The target is molybdenum cofactor guanylyltransferase from Aquirufa.

Target sequence: MIGLVMAGGKSLRMGSDKGLLVTKTGEIWAKSAWNKLQSCGIKSYVGINPLQTPSYSPHIPPANIILDHPDIVAPGPIQGILSAHLSYPKEDILVLACDMPNMEISCLQDLMEFRNSQPNALAWVYQNGDQIEPMCAIYSANGLEKLTALLEKKELIPTSLISILNRLQAAIKPVSAENTKNFINCNTPEEIN

Starting binder: MIERLLRELREADTPAALRRAIRETIRFVRERGAMREELGDLEDYARYNLPAARVYGIWVLREYERRMWARGLDPENAAR

Here is the predicted structure of the unmutated complex.
């Protein structure tokens, strides 16, 4: 299993790159998220568009970058996830957005344990209230292989991660009341607790 | 030459062939006085992350083409 920080997509649309926002300790959000995945004991990467390379190269070692693959033509975050799958086709992928800077390592470890208890599922996702959390989820290598095949046939529609997790019949893990703050999306460093 | 380099980057099936295609890509773009910072990043990828180097090399060639055409220059024959 590998970890993947999602740092692409949103920055281009908003005119700013949230992954480059800085924590109180001086790290960019993308690196902070990457370090949390590394602390789970899995080899981890930051997923970016090639255009972002000059912005990320001062912060993330080149060995730990995954670039959006030009042959993966899909809108939204599924492009980055499938690009990682092309590079590591036998690995399950733990996906983490960089805009949940309050995410705790224990929450990620609990999701990994849930995966181990449900080994036949194609994906594992937290549910926070009535909403699943697709940007804190594990996608299996077998599930990603199916999605890649569908994309090649132009049959992967819709491409939203919620639709994809439903298609994969993802195993659902409820977020406990004490952990709901882990899933707050932040837009500025002042919002970090 | 650009189309050949793109094919070689996409089709290289050994590390040696991919590193050769990357070196030729760097030489082609550098000799035309373009994309100095991007070529430095491509060299770093080639050293530590060949899968990323393949993707970035393709992007560098396409971006070079785009920049030259935007200036009304033929990417194959432009001199700077």
């Amino acid at each position: 299993m590998i970890g993947l920080v999602m740092a692409g997509g949103k920055s281009l649309r908003m005119g700013s790159d949230k992954g480059l926002l800085v924590t109180k300790t001086g790290e960019i959000w993308a690196k902070s998220a990457w370090n949390k995945l590394q602390s789970c004991g899995i080899k981890s990467y930051v997923g970016i568009n090639p255009l972002q390379t000059p912005s990320y190269s001062p912060h993330i070692p080149p060995a730990n970058i995954i670039l959006d693959h030009p042959d993966i033509v899909a809108p939204g975050p599924i492009q980055g996830i499938l690009s990682a799958h092309l590079s590591y086709p036998k690995e399950d992928i733990l996906v983490l957005a960089c805009d949940m800077p309050n995410m705790e390592i224990s929450c990620l470890q609990d999701l990994m344990e849930f995966r181990n208890s449900q080994p036949n599922a194609l994906a594992w996702v937290y549910q926070n209230g009535d909403q699943i959390e697709p940007m804190c989820a594990i996608y299996s290598a077998n599930g990603l292989e199916k999605l890649t095949a569908l994309l090649e046939k132009k049959e992967l529609i819709p491409t939203s991660l919620i639709s994809i997790l439903n298609r994969l019949q993802a195993a659902i893990k409820p977020v406990s009341a004490e952990n709901t703050k882990n899933f707050i999306n932040c837009n500025t460093p002042e919002e970090i607790n | 030459m650009i189309e050949r380099l793109l094919r070689e980057l996409r089709e290289a099936d050994t590390p040696a062939a991919l590193r050769r295609a990357i070196r030729e890509t760097i030489r082609f773009v550098r000799e035309r006085g373009a994309m100095r910072e991007e070529l430095g990043d491509l060299e770093d990828y080639a050293r530590y992350n060949l899968p990323a180097a393949r993707v970035y090399g393709i992007w560098v060639l396409r971006e070079y083409e785009r920049r030259m055409w935007a200036r009304g220059l033929d990417p194959e024959n432009a001199a700077r």

All structures and binding outcomes here are computed rather than measured, and may be mistaken.

## Design 1: D44Y and Y45L

D44Y and Y45L alter neighbours on binder helix 3. Asp44 rests against target Pro62, while Tyr45 hydrogen-bonds to target Thr53 and contacts Thr53, Pro62, Ile65 and Leu67. The design ranks far below the start and has no reliable bound pose. Leucine may be too short to replace the tyrosine ring, but either edit could be responsible.

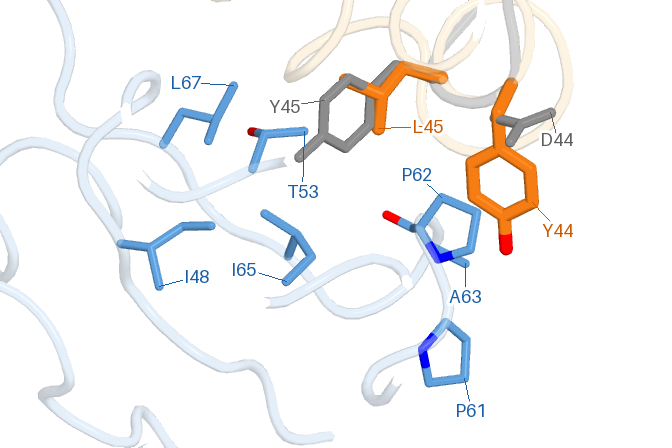
D44Y and Y45L overlaid on the earlier pose near target Thr53, Pro62, Ile65 and Leu67, with old side chains gray, new ones orange and target residues blue. Dashes in these pictures mark polar contacts in a single prediction; the discussion ignores those that don't recur across predictions.

## Design 2: Y45F and N49V

Y45F removes the hydroxyl facing target Thr53. N49V replaces a binder loop asparagine that hydrogen-bonds to the target backbone at Pro62 and Ile65 and touches Ala63. The result is a much poorer predicted binder than the start, and its placement is uncertain. Both new side chains lack hydrogen-bonding groups, a plausible cause, though their effects cannot be separated.

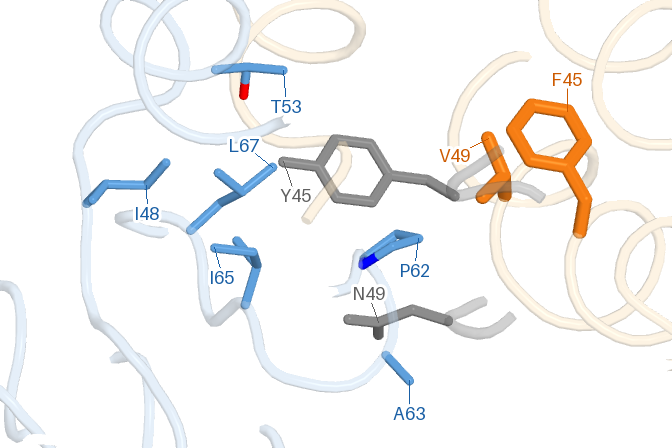
Y45F and N49V overlaid on the earlier pose near target Thr53, Pro62, Ala63 and Ile65.

## Design 3: Y45A

Y45A alone removes the binder ring that spans target Thr53, Pro62, Ile65 and Leu67. It severely impairs predicted binding relative to the start, leaving no dependable pose. A methyl group probably cannot cover this largely nonpolar patch, and it offers Thr53 no hydrogen bond.

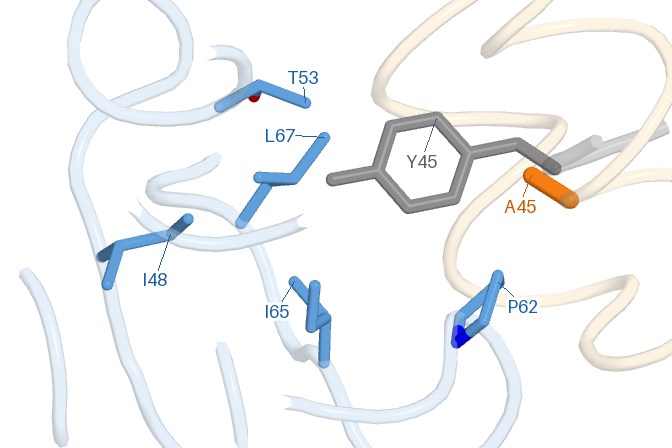
Y45A beside target Thr53, Pro62, Ile65 and Leu67.

## Design 4: A52V and Y56F

A52V and Y56F lie on binder helix 4, where Ala52 touches target Leu67 and Tyr56 meets target Pro50, Thr53 and Leu67. In silico, the pair greatly underperforms the start. No clear complex emerges. Branched valine may crowd the target strand, or the tyrosine hydroxyl may matter more than its contacts suggest.

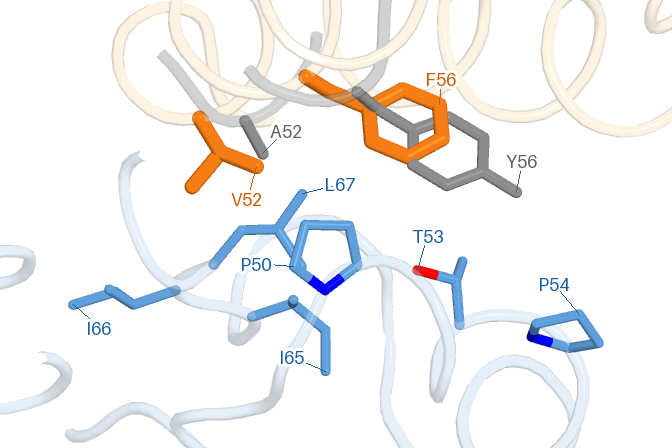
A52V and Y56F beside target Pro50, Thr53, Ile65 and Leu67.

## Design 5: N49S and A79R

N49S shortens the binder side chain that bonds to the backbone of target Pro62 and Ile65, and A79R changes a loop residue with no consistent target contact. This design ranks far lower than the start and cannot be placed with confidence. Serine may be unable to reach both backbone sites, although an effect of the arginine is not excluded.

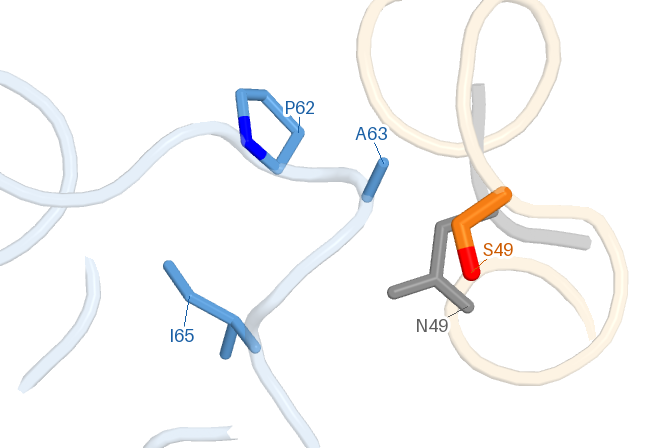
N49S beside target Pro62, Ala63 and Ile65.

## Design 6: P51I

P51I replaces a proline on binder helix 4 that only grazes target Ser87. Predicted binding falls far below that of the start, with no trustworthy pose. So faint a contact does not explain the loss; perhaps a branched, nonpolar side chain fits poorly here.

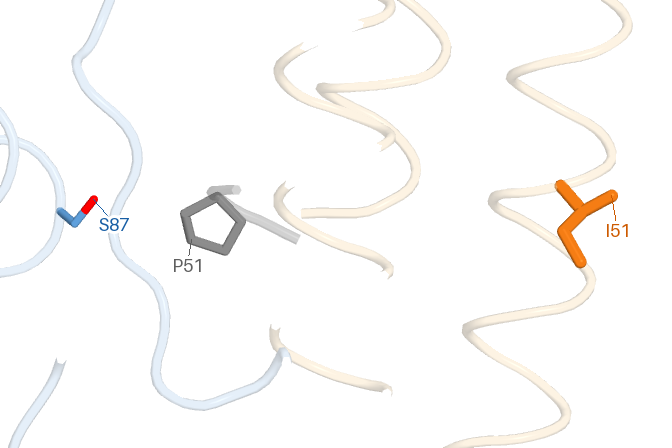
P51I overlaid on the earlier pose near target Ser87.

## Design 7: V55S

V55S changes a valine on binder helix 4 that nestles against target Leu67, His69 and Pro70. The design is a far poorer predicted binder than the start. Serine retains only the His69 contact, which suggests that it is too small and polar to cover the leucine and proline.

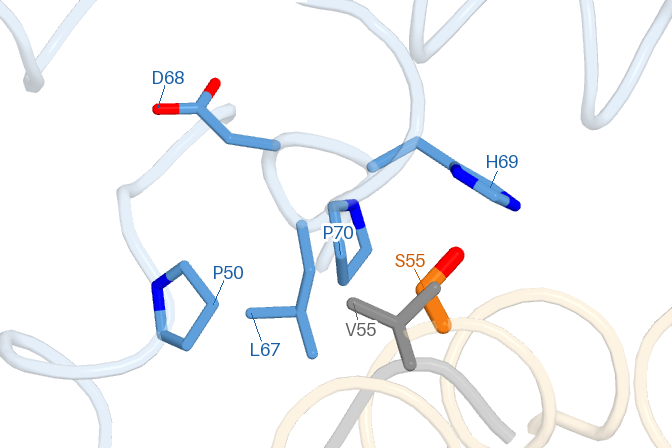
V55S beside target Leu67, His69 and Pro70.

## Design 8: Y48E and P51K

Y48E replaces a ring on binder helix 3 that lies against target Pro62 and Ala63, while P51K replaces the proline near target Ser87. Together they outperform the start in silico, and both carry forward in the best design so far.

Binder Glu48 keeps only the Pro62 contact. Lys51 hydrogen-bonds to the backbone of target Ser87 and lies along Ser87 and Tyr88. Elsewhere, binder Trp59 and Arg62 reach target Pro70, with Arg62 bonding to its backbone, while binder Tyr56 loses target Thr53. The lysine's reach and polar tip may supply what isoleucine cannot, but neither edit is tested alone.

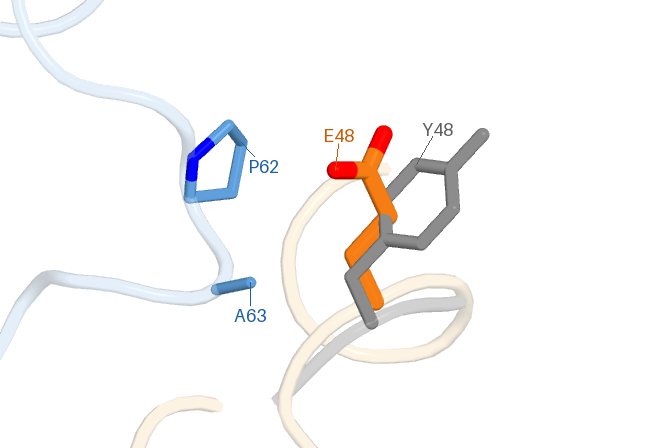
Y48E beside target Pro62 and Ala63.

## Design 9: E48N

E48N swaps the binder glutamate touching target Pro62 for a shorter, neutral residue. It ranks about level with the best design so far, so Glu48 stays. Asparagine also touches Pro62, suggesting that the negative charge contributes little.

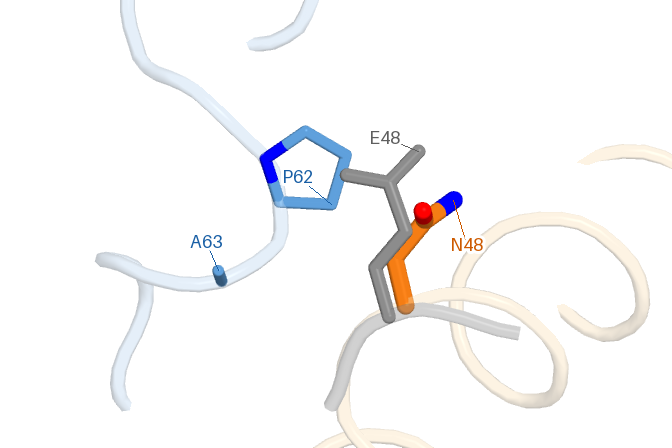
E48N beside target Pro62 and Ala63.

## Design 10: N49M

N49M replaces the binder amide that bonds to the backbone of target Pro62 and Ile65 and contacts Pro62 and Ala63. Against the best design so far, it sharply impairs predicted binding. The pose is unresolved, probably because methionine cannot reproduce those hydrogen bonds.

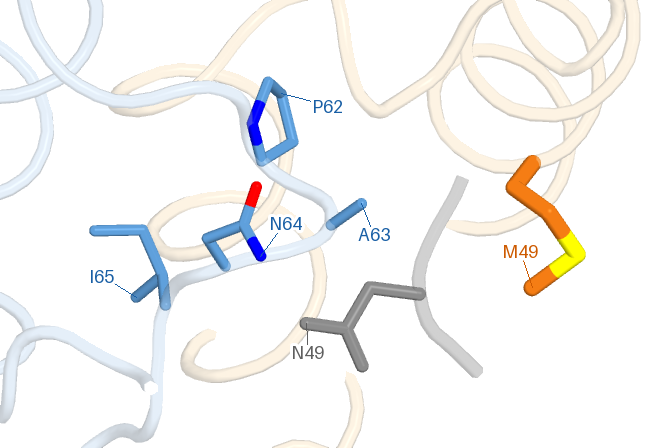
N49M overlaid on the earlier pose near target Pro62, Ala63, Asn64 and Ile65.

## Design 11: A52W

A52W puts a large ring system in place of the binder alanine next to target Leu67. The design ranks far below the best design so far and yields no convincing complex. There is probably too little room between helix 4 and the target strand for tryptophan.

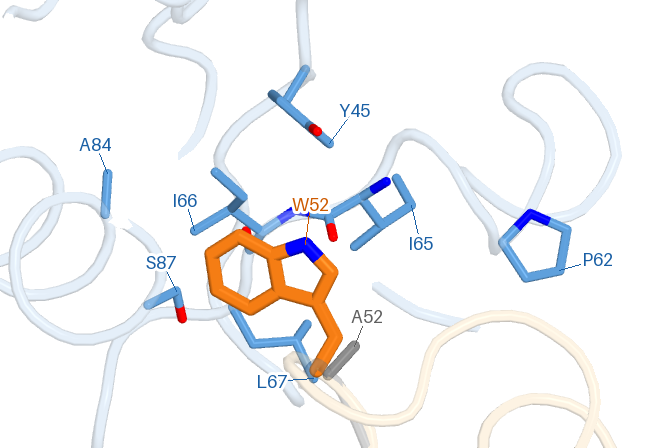
A52W overlaid on the earlier pose near target Ile65, Ile66, Leu67 and Ser87.

## Design 12: D41F

D41F changes an aspartate on binder helix 3 whose only target contact is Thr53. This is a better predicted binder and becomes the best design so far. Phe41 lies across target Thr53, Pro54 and Ser57, and binder Tyr56 regains Thr53. A broad, nonpolar ring likely covers this face of the target helix better than a short, charged group.

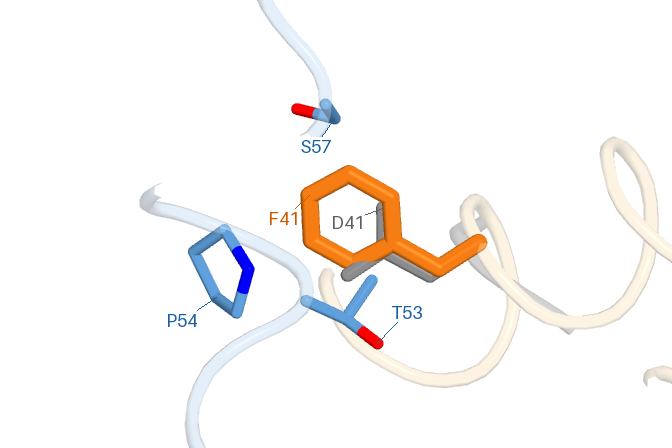
D41F beside target Thr53, Pro54 and Ser57.

## Design 13: F41W and A52I

F41W enlarges the binder ring on target Thr53, Pro54 and Ser57, and A52I enlarges the alanine that now just brushes target Ile65 and Leu67. The pair underperforms the best design so far by a wide margin in silico.

Trp41 keeps the same partners and Ile52 presses against Ile65 and Leu67, but binder Asn49 loses its contact with target Ala63 and its bond to the Ile65 backbone. Isoleucine may wedge the surfaces apart, in keeping with the other enlargements of Ala52, though Trp41 could contribute.

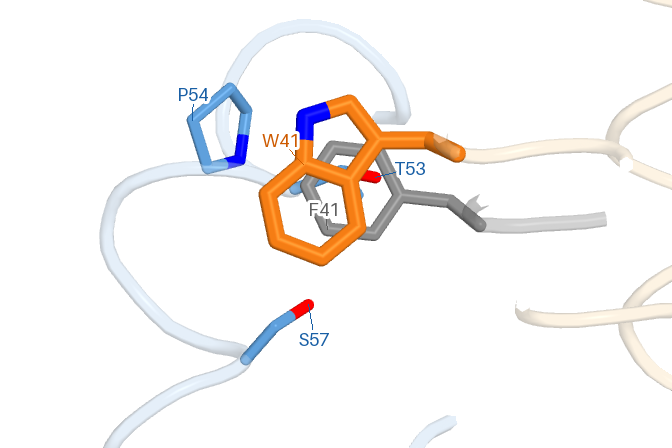
F41W beside target Thr53, Pro54 and Ser57.

## Design 14: W59Y

W59Y shrinks an aromatic residue on binder helix 4 that touches target Pro50, Leu51 and Pro70. Predicted binding is essentially unchanged from the best design so far, and Trp59 stays. Tyrosine keeps Pro50 and Leu51, so this position's contact with Pro70 appears dispensable.

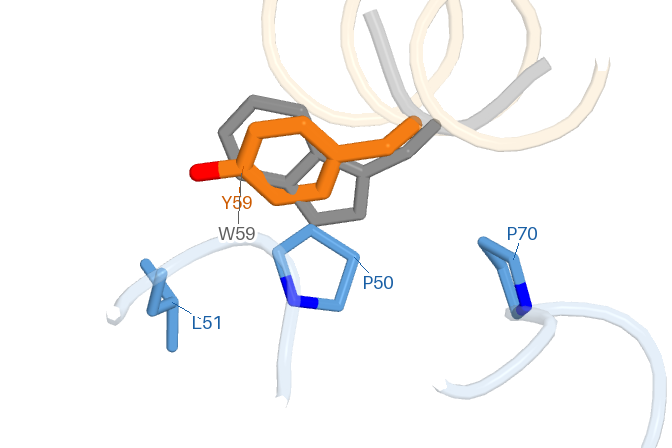
W59Y beside target Pro50, Leu51 and Pro70.

## Design 15: Y45A

Y45A now comes in a binder carrying Phe41, Glu48 and Lys51, where the tyrosine still bonds to target Thr53 and covers Pro62, Ile65 and Leu67. The design ranks lower than the best design so far, though the drop is smaller than in design 3.

Ala45 only skims target Pro62. Binder Phe41 leaves target Pro54 and picks up Pro62 and Ile65, while binder Tyr56 hydrogen-bonds to target Thr53. These neighbours may partly fill in for the missing tyrosine.

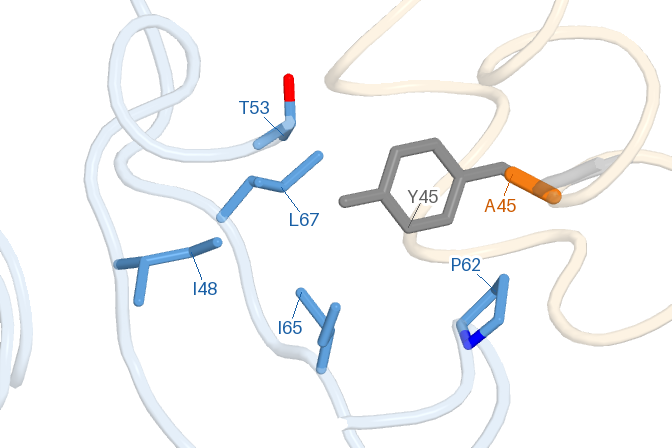
Y45A beside target Thr53, Pro62, Ile65 and Leu67.

## Design 16: N49M and R62M

N49M removes the binder amide bonded to the backbone of target Pro62 and Ile65. R62M replaces an arginine on binder helix 4 that rests on target Pro70, bonds to its backbone and forms a salt bridge with Asp71. The design is a much poorer predicted binder than the best design so far, with no reliable pose. N49M alone causes a large loss, so the cost of R62M remains unknown.

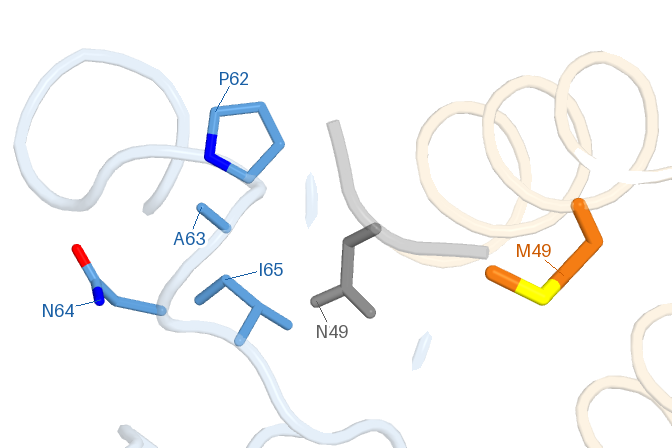
N49M overlaid on the earlier pose near target Pro62, Ala63, Asn64 and Ile65.

## What the predictions favor

Design 12 is the best overall. It carries D41F, Y48E and P51K and ranks far above the start, with a confidently predicted interface.

Final binder: MIERLLRELREADTPAALRRAIRETIRFVRERGAMREELGFLEDYARENLKAARVYGIWVLREYERRMWARGLDPENAAR

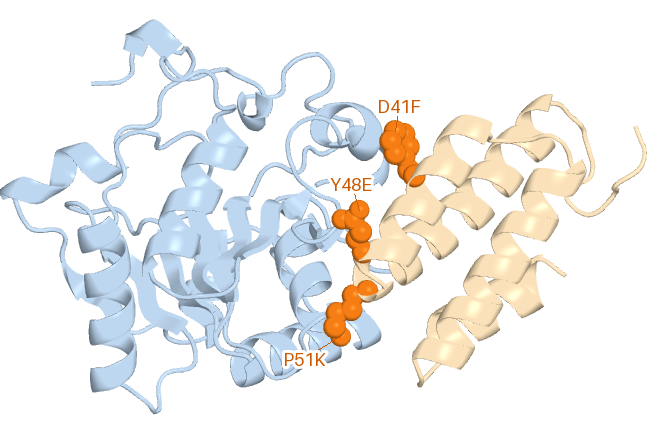
The whole final complex, with the target pale blue, the binder pale orange and the side chains changed by D41F, Y48E and P51K as orange spheres.

The predictions favor a binder that covers the target's nonpolar surface around Pro62, Ile65 and Leu67 while hydrogen-bonding to exposed backbone. Single edits point to three key binder positions: a tyrosine at 45 to span that patch and bond to target Thr53, an asparagine at 49 to engage the backbone, and a nonpolar residue such as valine at 55. At position 41, phenylalanine is preferred to aspartate against the target helix.

Binder Lys51 extends the interface to target Ser87 and Tyr88, although its predicted benefit appears only alongside Y48E. Binder position 48 accepts glutamate or asparagine, and 59 accepts tryptophan or tyrosine. Binder Tyr56, Ile58 on target Pro70, and the salt bridges from binder Arg10 and Arg62 to target Asp71 complete the modelled interface, but none is tested alone.

The predictions argue against shrinking binder Tyr45, replacing Asn49, or putting serine at 55 or isoleucine at 51. They also favor keeping position 52 small, since every design with a larger residue there ranks far lower.